Editing a nanobody against FliT

The surface this nanobody covers on FliT, a flagellar protein from Rhodocyclales, is mostly helical, with hydrophobic side chains lying among charged ones. Every structure and binding effect described here comes from a model's predictions, and none is an experimental observation.

Target: MLTPEICAAMYQCYASMLTAAQNNDLEALSAHEHTLAQLRMRAVEQHTPIELNRESIETMQAQIARMLEIDAQILEYVGPLLEETRKLLSGSVKDRAVRNAYRSAEF

Starting nanobody: QVQLQESGGGLVQAGGSLRLSCVASGRSVEDLITVWFRQAPGKERKFVAAIFSGVTSYAESVKGRFTISRDNAKNTVHLQMNSLKPEDTAVYYCHSKDFWTGDGYWGKGTQVTVSS

Modelled complex:
């Protein structure tokens, strides 16, 4: 279950990932992807219903919209790089989650 | 494993409309962040529109002309493209990321050609 707290933490993580991608810092990007994976696990394991007021819903919607834009920007930045440097440079992006999330459209 | 298949591309005159579809299998589109990209010949792939959990986002160049939507019953994301311009000519790709695993998947693309 996505809560306001988990959503805000995911948003902050996406913001950090954008900065890492813009700086070609694939190791930092990998570290942030691991943090994001932990947040996803917390959301999956969150079973307690939370009553959301209008302000919280609007905040979460804005954060999700921004995360969608950030995700697309990272994909534009990293996708071609990973495709051009494929197996030979996969060691510089050691995290399978990063490779799986941002791989080229050709596969 | 998730598979994506785009359809609905084709040739249309400027000012016309097309509706693209991205059909997902192996995972519910409710769990997917779905993004349309486009790539013109010799150009980089560029963001067009995205949808997740009822939230949408659009590139500035398509706002007011394109609408992204989700049909959960058909496990499909649509891109309604109105008022098409020659500069919209590109191969359109859907990309989906599983929100819960972070895994990303690409469709094979569908060609959109807008003649003047």

Residues are numbered sequentially along each chain, without an antibody numbering scheme. Edited residues always belong to the binder, and the residues they touch to the target. Each mutant is built from and compared with the incumbent, the best design so far.

What happens with p.Val55Trp and p.Phe99Trp together? In the binder's CDR2, Val55 lies against the target's Gln61, Ile64 and Ala65. In CDR3, Phe99 touches Leu2 and Met10, and its backbone hydrogen-bonds to Arg40.

Result: Predicted affinity falls sharply. The binder shifts, Trp55 losing Ala65 and Trp99 losing Leu2. Either bulky ring may be too much for its site.

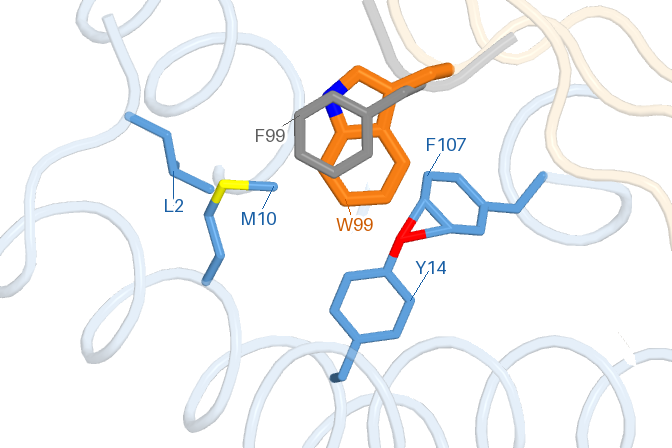
The p.Phe99Trp edit near Leu2, Met10 and Tyr14, with the old side chain gray, the new one orange and target residues blue. Here and below, any dashes link polar atoms that lie close in one sampled model; the description keeps to bonds found in a majority of the models.

How does p.Phe99Tyr fare, adding a hydroxyl to the ring that rests on the target's Leu2 and Met10?

Result: There is a large fall in predicted affinity, and the mutant cannot be placed reliably on FliT. These nonpolar neighbours may offer the hydroxyl neither room nor a partner.

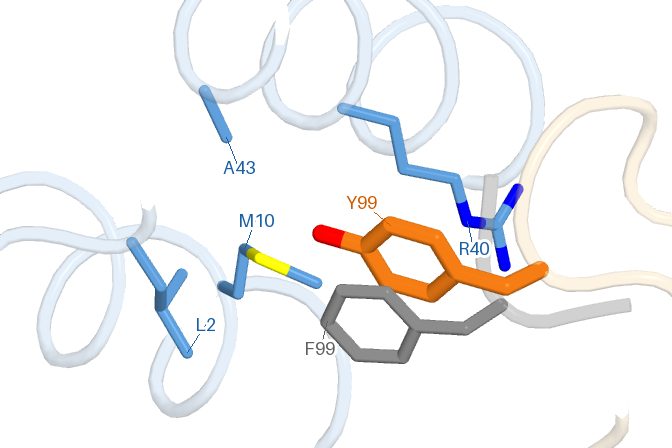
The p.Phe99Tyr edit beside Leu2, Met10, Arg40 and Ala43.

What does p.Ser57Val do in CDR2, where the serine touches and hydrogen-bonds to the target's Glu69?

Result: Predicted affinity rises, and this mutant becomes the incumbent. Val57 gives up the hydrogen bond but meets Ala65 and Leu68 as well as Glu69. Covering nonpolar surface is probably worth more here than a polar bond that water can replace.

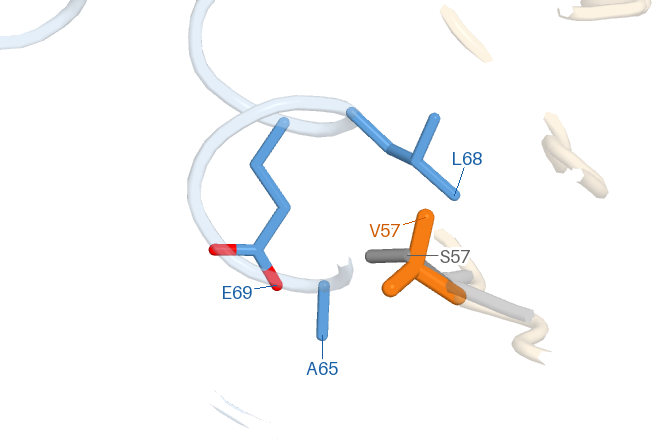
The p.Ser57Val edit with Ala65, Leu68 and Glu69.

What follows from p.Phe99Leu, which offers the target's Leu2 and Met10 a branched hydrophobic side chain in place of a ring?

Result: Predicted affinity falls steeply, and no dependable binding arrangement emerges. Taken with tyrosine, this suggests that the site needs phenylalanine's particular shape as well as its nonpolar character.

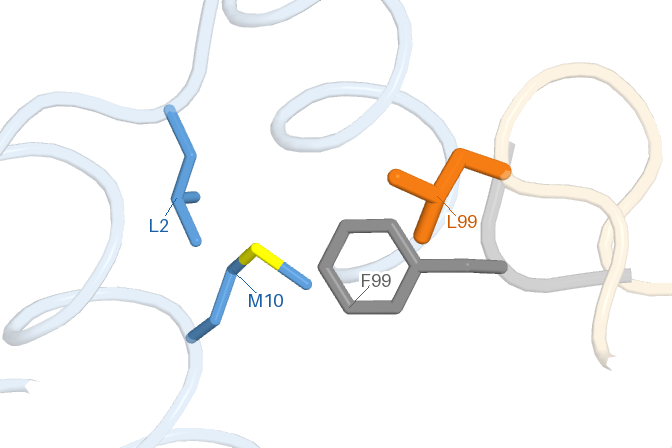
The p.Phe99Leu edit next to Leu2 and Met10.

What is the effect of p.Gly104Ser, at a CDR3 glycine with no consistent target contact in the incumbent?

Result: Predicted affinity holds about level, and the incumbent stays. The new serine only grazes the target's own Ser104, probably too lightly to matter.

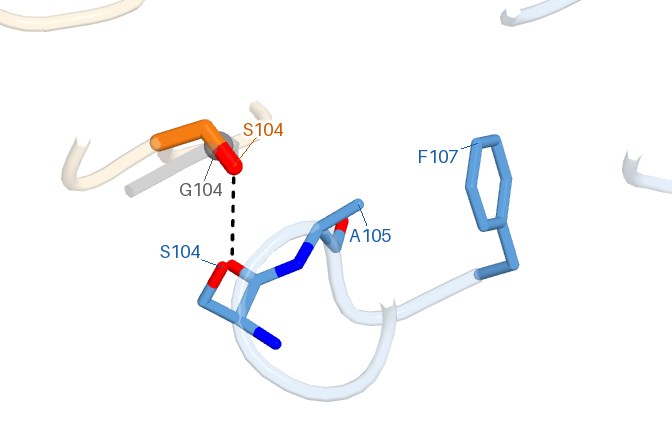
The binder's p.Gly104Ser edit near the target's Ser104, Ala105 and Phe107.

How do p.Val55Ile and p.Thr101Ser fare together? Val55 sits on the target's Gln61, Ile64 and Ala65, while Thr101 in CDR3 just brushes Arg40.

Result: Predicted affinity falls. Both new residues keep the same partners, so the contacts neither explain the loss nor show which edit causes it.

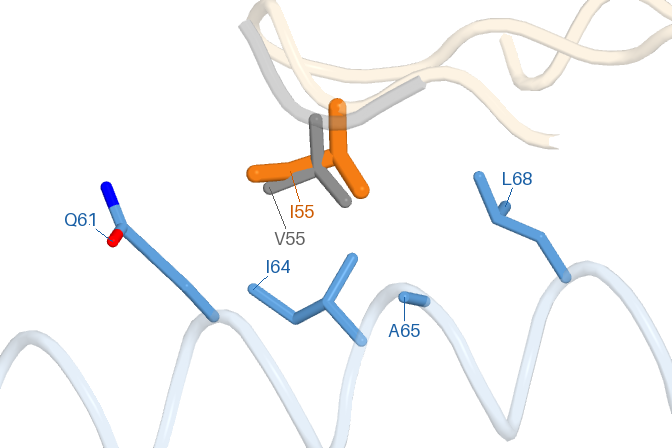
The p.Val55Ile edit among Gln61, Ile64, Ala65 and Leu68.

What comes of pairing p.Lys97Phe with p.Phe99Met in CDR3? Lys97 forms a salt bridge with the target's Asp71, close to the like-charged Arg40, and Phe99 contacts Leu2 and Met10.

Result: The pair brings a large fall in predicted affinity and leaves the binder's placement uncertain. Losing the salt bridge, the ring at 99, or both could be responsible.

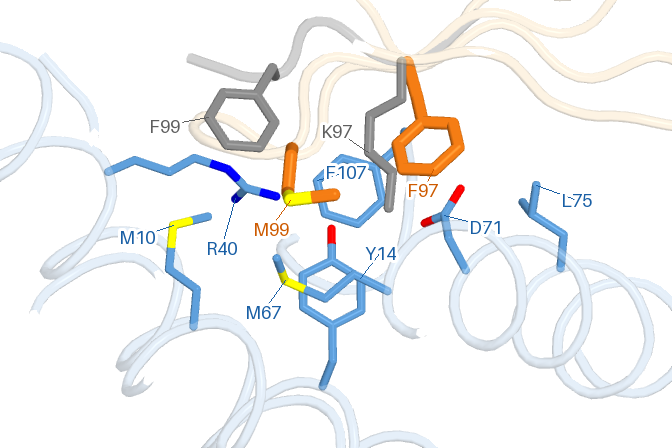
The p.Lys97Phe and p.Phe99Met edits overlaid on the earlier design's pose, near Met10, Arg40 and Asp71.

What about p.Phe52Gln with p.His95Pro? Phe52 in CDR2 leans on the target's Leu68, and His95 in CDR3 on Leu75.

Result: Predicted affinity falls a long way, with no trustworthy model of the complex. Glutamine is a polar partner for a leucine, and proline may distort the base of CDR3, but their effects cannot be separated.

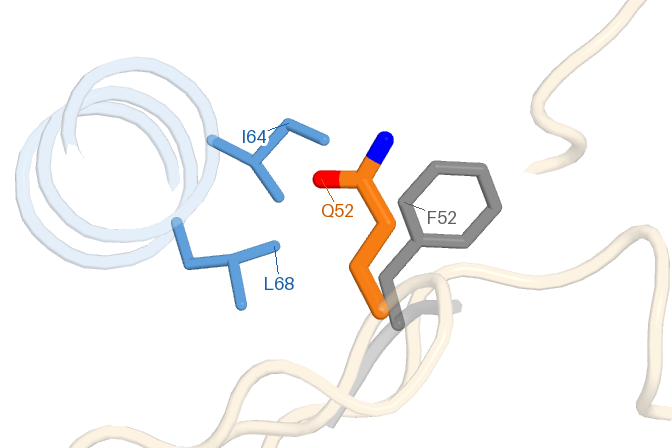
The p.Phe52Gln edit overlaid on the earlier design's pose, beside Ile64 and Leu68.

Where does p.Phe52Ser lead, putting a small polar side chain in place of the ring on the target's Leu68?

Result: Down goes predicted affinity, by a wide margin. Ser52 still reaches Leu68, but the binder shifts and its Phe99 loses the target's Leu2. The ring may help seat the whole nanobody.

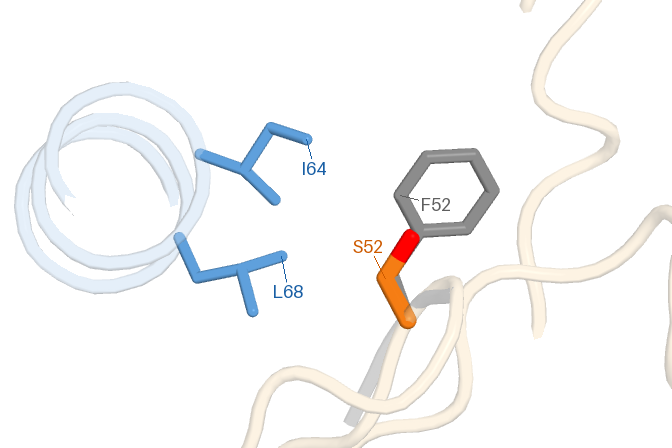
The p.Phe52Ser edit with Ile64 and Leu68.

And how does p.Phe52Met fare, trading that same ring on Leu68 for a flexible hydrophobic chain?

Result: Predicted affinity again falls sharply. Met52 also touches Leu68, so the contacts alone give no explanation. A broad, rigid face may be what both methionine and serine lack.

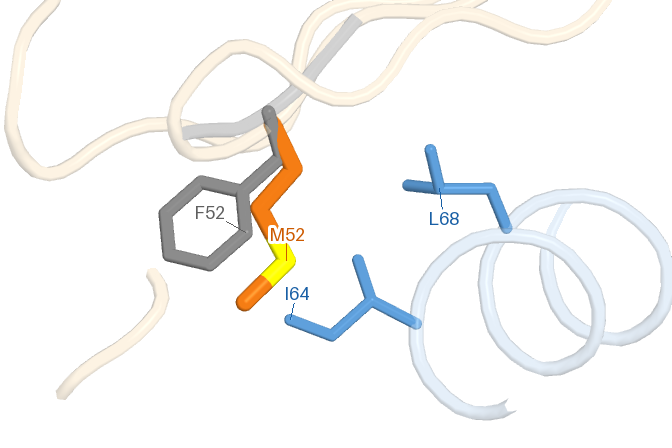
The p.Phe52Met edit with Ile64 and Leu68.

What happens when p.Ile33Val accompanies p.His95Trp? Ile33 in CDR1 contacts the target's Leu68, and His95 contacts Leu75.

Result: Predicted affinity rises, and both edits enter the incumbent. Val33 keeps Leu68, while Trp95 spans Asp71, Leu75 and Tyr102. The binder's Lys97 also gains a hydrogen bond to the target's Tyr14, and its Trp106 now meets Leu75. The larger ring plausibly fills spare space, though neither edit is tested alone.

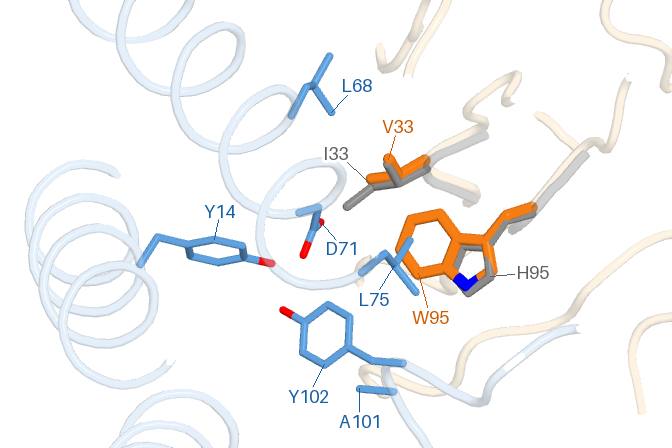
The p.Ile33Val and p.His95Trp edits near Leu68, Asp71, Leu75 and Tyr102.

What does p.Gly104Met do, now that this glycine shares a backbone hydrogen bond with the target's Asn100?

Result: Predicted affinity is essentially unchanged, and the edit is set aside. Met104 settles against the target's Tyr102, while the binder's Trp95 and Lys97 lose touch with that tyrosine. The gain and losses may cancel.

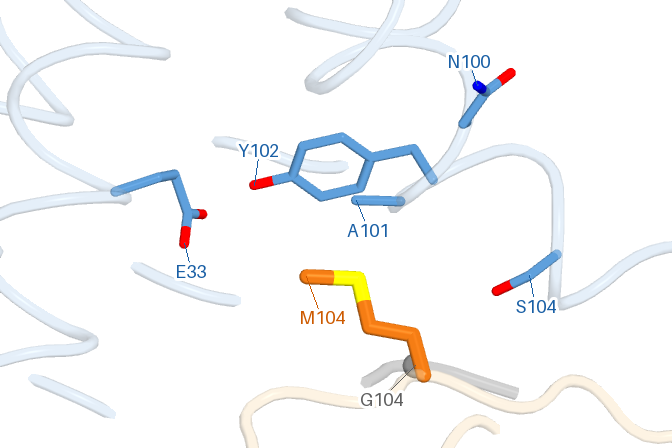
The p.Gly104Met edit near Asn100, Ala101 and Tyr102.

How does p.Val57Ser fare in this newer background, where Val57 covers the target's Ala65, Leu68 and Glu69?

Result: Predicted affinity falls. Serine restores the hydrogen bond to Glu69 but leaves Ala65 and Leu68, and new packing between the binder's Lys97 and the target's Asp71 does not compensate. This reversal supports the idea that position 57 benefits from nonpolar contact.

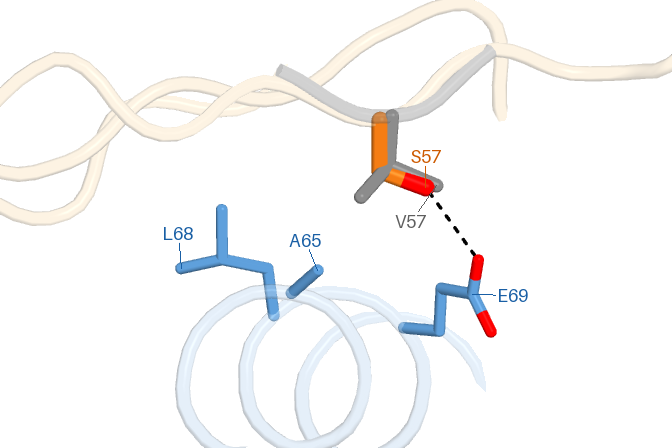
The p.Val57Ser edit with Ala65, Leu68 and Glu69.

What do p.Phe99Trp and p.Gly102Asn do together? Phe99 engages the target's Leu2, Met10 and Arg40, while Gly102 in CDR3 skims Arg40, Asn100 and Ala101.

Result: Predicted affinity falls heavily, and the binder finds no convincing position. This fits an exacting site at 99, although losing glycine's flexibility could also disturb the loop.

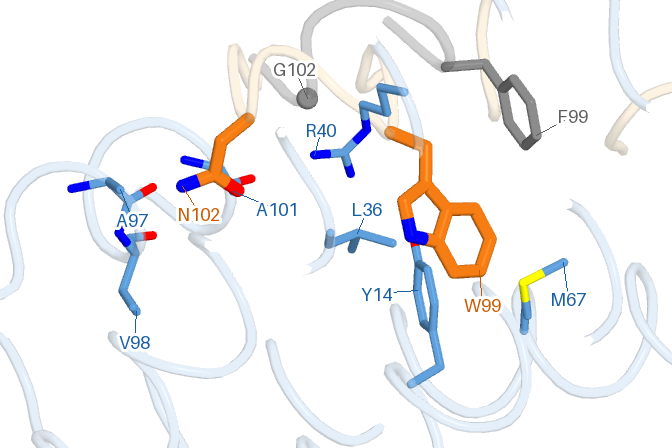
The p.Phe99Trp and p.Gly102Asn edits overlaid on the earlier design's pose, near Tyr14, Leu36, Arg40 and Ala101.

What is the outcome of p.Val55Met with p.Gly102Leu? Val55 contacts the target's Gln61, Ile64 and Ala65, and Gly102 lightly touches Arg40, Asn100 and Ala101.

Result: The fall in predicted affinity is large. The nanobody binds in a different pose, with Met55 keeping only Ile64 and Leu102 landing on Arg86. One or both larger side chains may not fit the earlier arrangement.

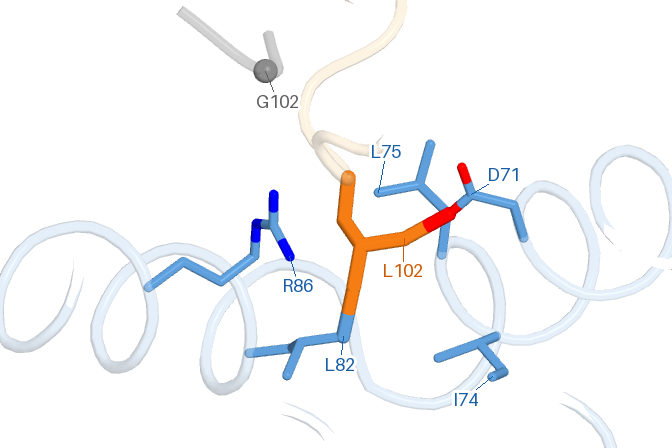
The p.Gly102Leu edit, with the old binder overlaid on the new pose, near Leu75, Leu82 and Arg86.

How about p.Lys97Arg with p.Gly102Ile? Lys97 hydrogen-bonds to the target's Tyr14 and Tyr102 and pairs with Asp71 near Arg40, while Gly102 only grazes Arg40, Asn100 and Ala101.

Result: Predicted affinity falls. Arg97 keeps Tyr14 and Asp71, and Ile102 reaches Met17 and Glu33, but the binder shifts. Its Phe99 gains Met67 and its Trp100 gains Leu2 and Ile6, yet Trp95 loses Asp71 and Tyr102, and Phe99 loses its backbone bond to Arg40. The new contacts apparently cannot repay that disruption, whichever edit drives it.

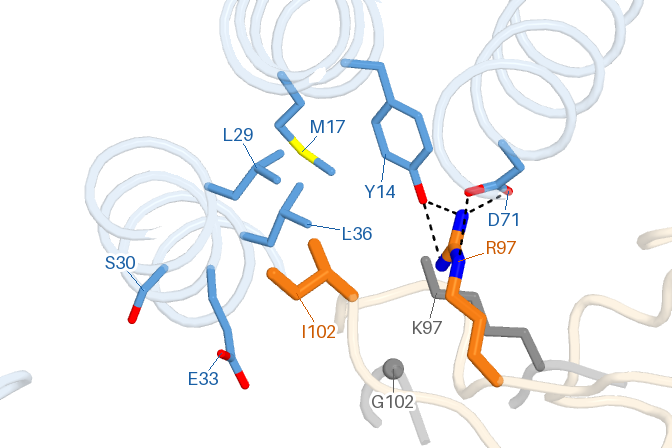
The p.Lys97Arg and p.Gly102Ile edits near Tyr14, Met17, Glu33 and Asp71.

What results from combining p.Val35Ile with p.Gly104Met? Val35 in CDR1 hardly reaches the target's Ala72, and Gly104 has its backbone bond to Asn100.

Result: Predicted affinity rises, making this the incumbent. Ile35 packs against Asp71 and Ala72, whereas Met104 holds no lasting contact. The binder's Trp95 and Lys97 lose the target's Tyr102, and its Trp106 loses Ala105. Since p.Gly104Met alone made little difference, the gain probably comes from isoleucine closing a small gap.

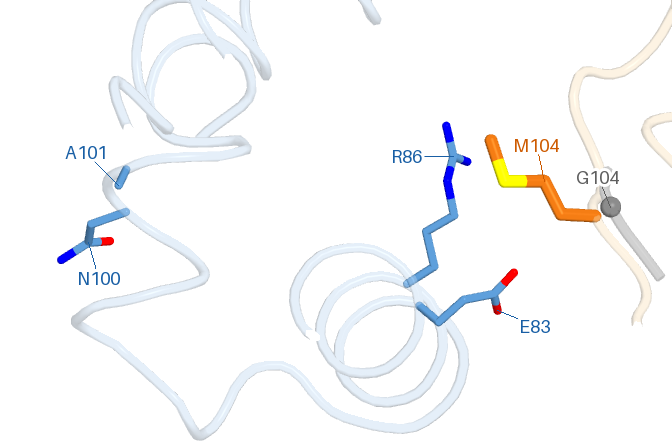
The p.Gly104Met edit with Glu83, Arg86, Asn100 and Ala101.

This mutant is the best design overall, carrying p.Ile33Val, p.Val35Ile, p.Ser57Val, p.His95Trp and p.Gly104Met. Its predicted affinity is far above that of the starting nanobody, and its interface is modelled with confidence.

Final nanobody: QVQLQESGGGLVQAGGSLRLSCVASGRSVEDLVTIWFRQAPGKERKFVAAIFSGVTVYAESVKGRFTISRDNAKNTVHLQMNSLKPEDTAVYYCWSKDFWTGDMYWGKGTQVTVSS

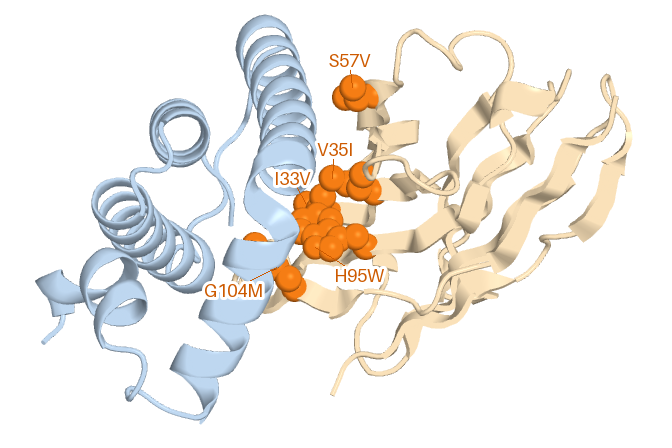
The whole final complex, with the target pale blue, the binder pale orange and side chains that differ from the start as orange spheres.

The predictions favor close hydrophobic packing along the target helix from Gln61 to Glu76. Around the target's Leu68, they favor an aromatic Phe52 and a compact, nonpolar Val57, accompanied by Val33 and Ala50, with Val55 alongside. Over Asp71, Ala72 and Leu75, they favor the binder's Ile35 and Trp95, next to the unedited framework residues Phe37 and Phe47.

In CDR3, the predictions favor phenylalanine at 99 against the target's Leu2 and Met10. The binder's positively charged Lys97, bonded to Asp71 and Tyr14, also seems worth keeping, though it is never changed alone. Position 104 tolerates glycine, serine or methionine.

They disfavor replacing either Phe52 or Phe99, even with another hydrophobic residue, and putting serine at 57. Larger side chains at 55 and 102 also look risky, with the caveat that each is tried only alongside another edit.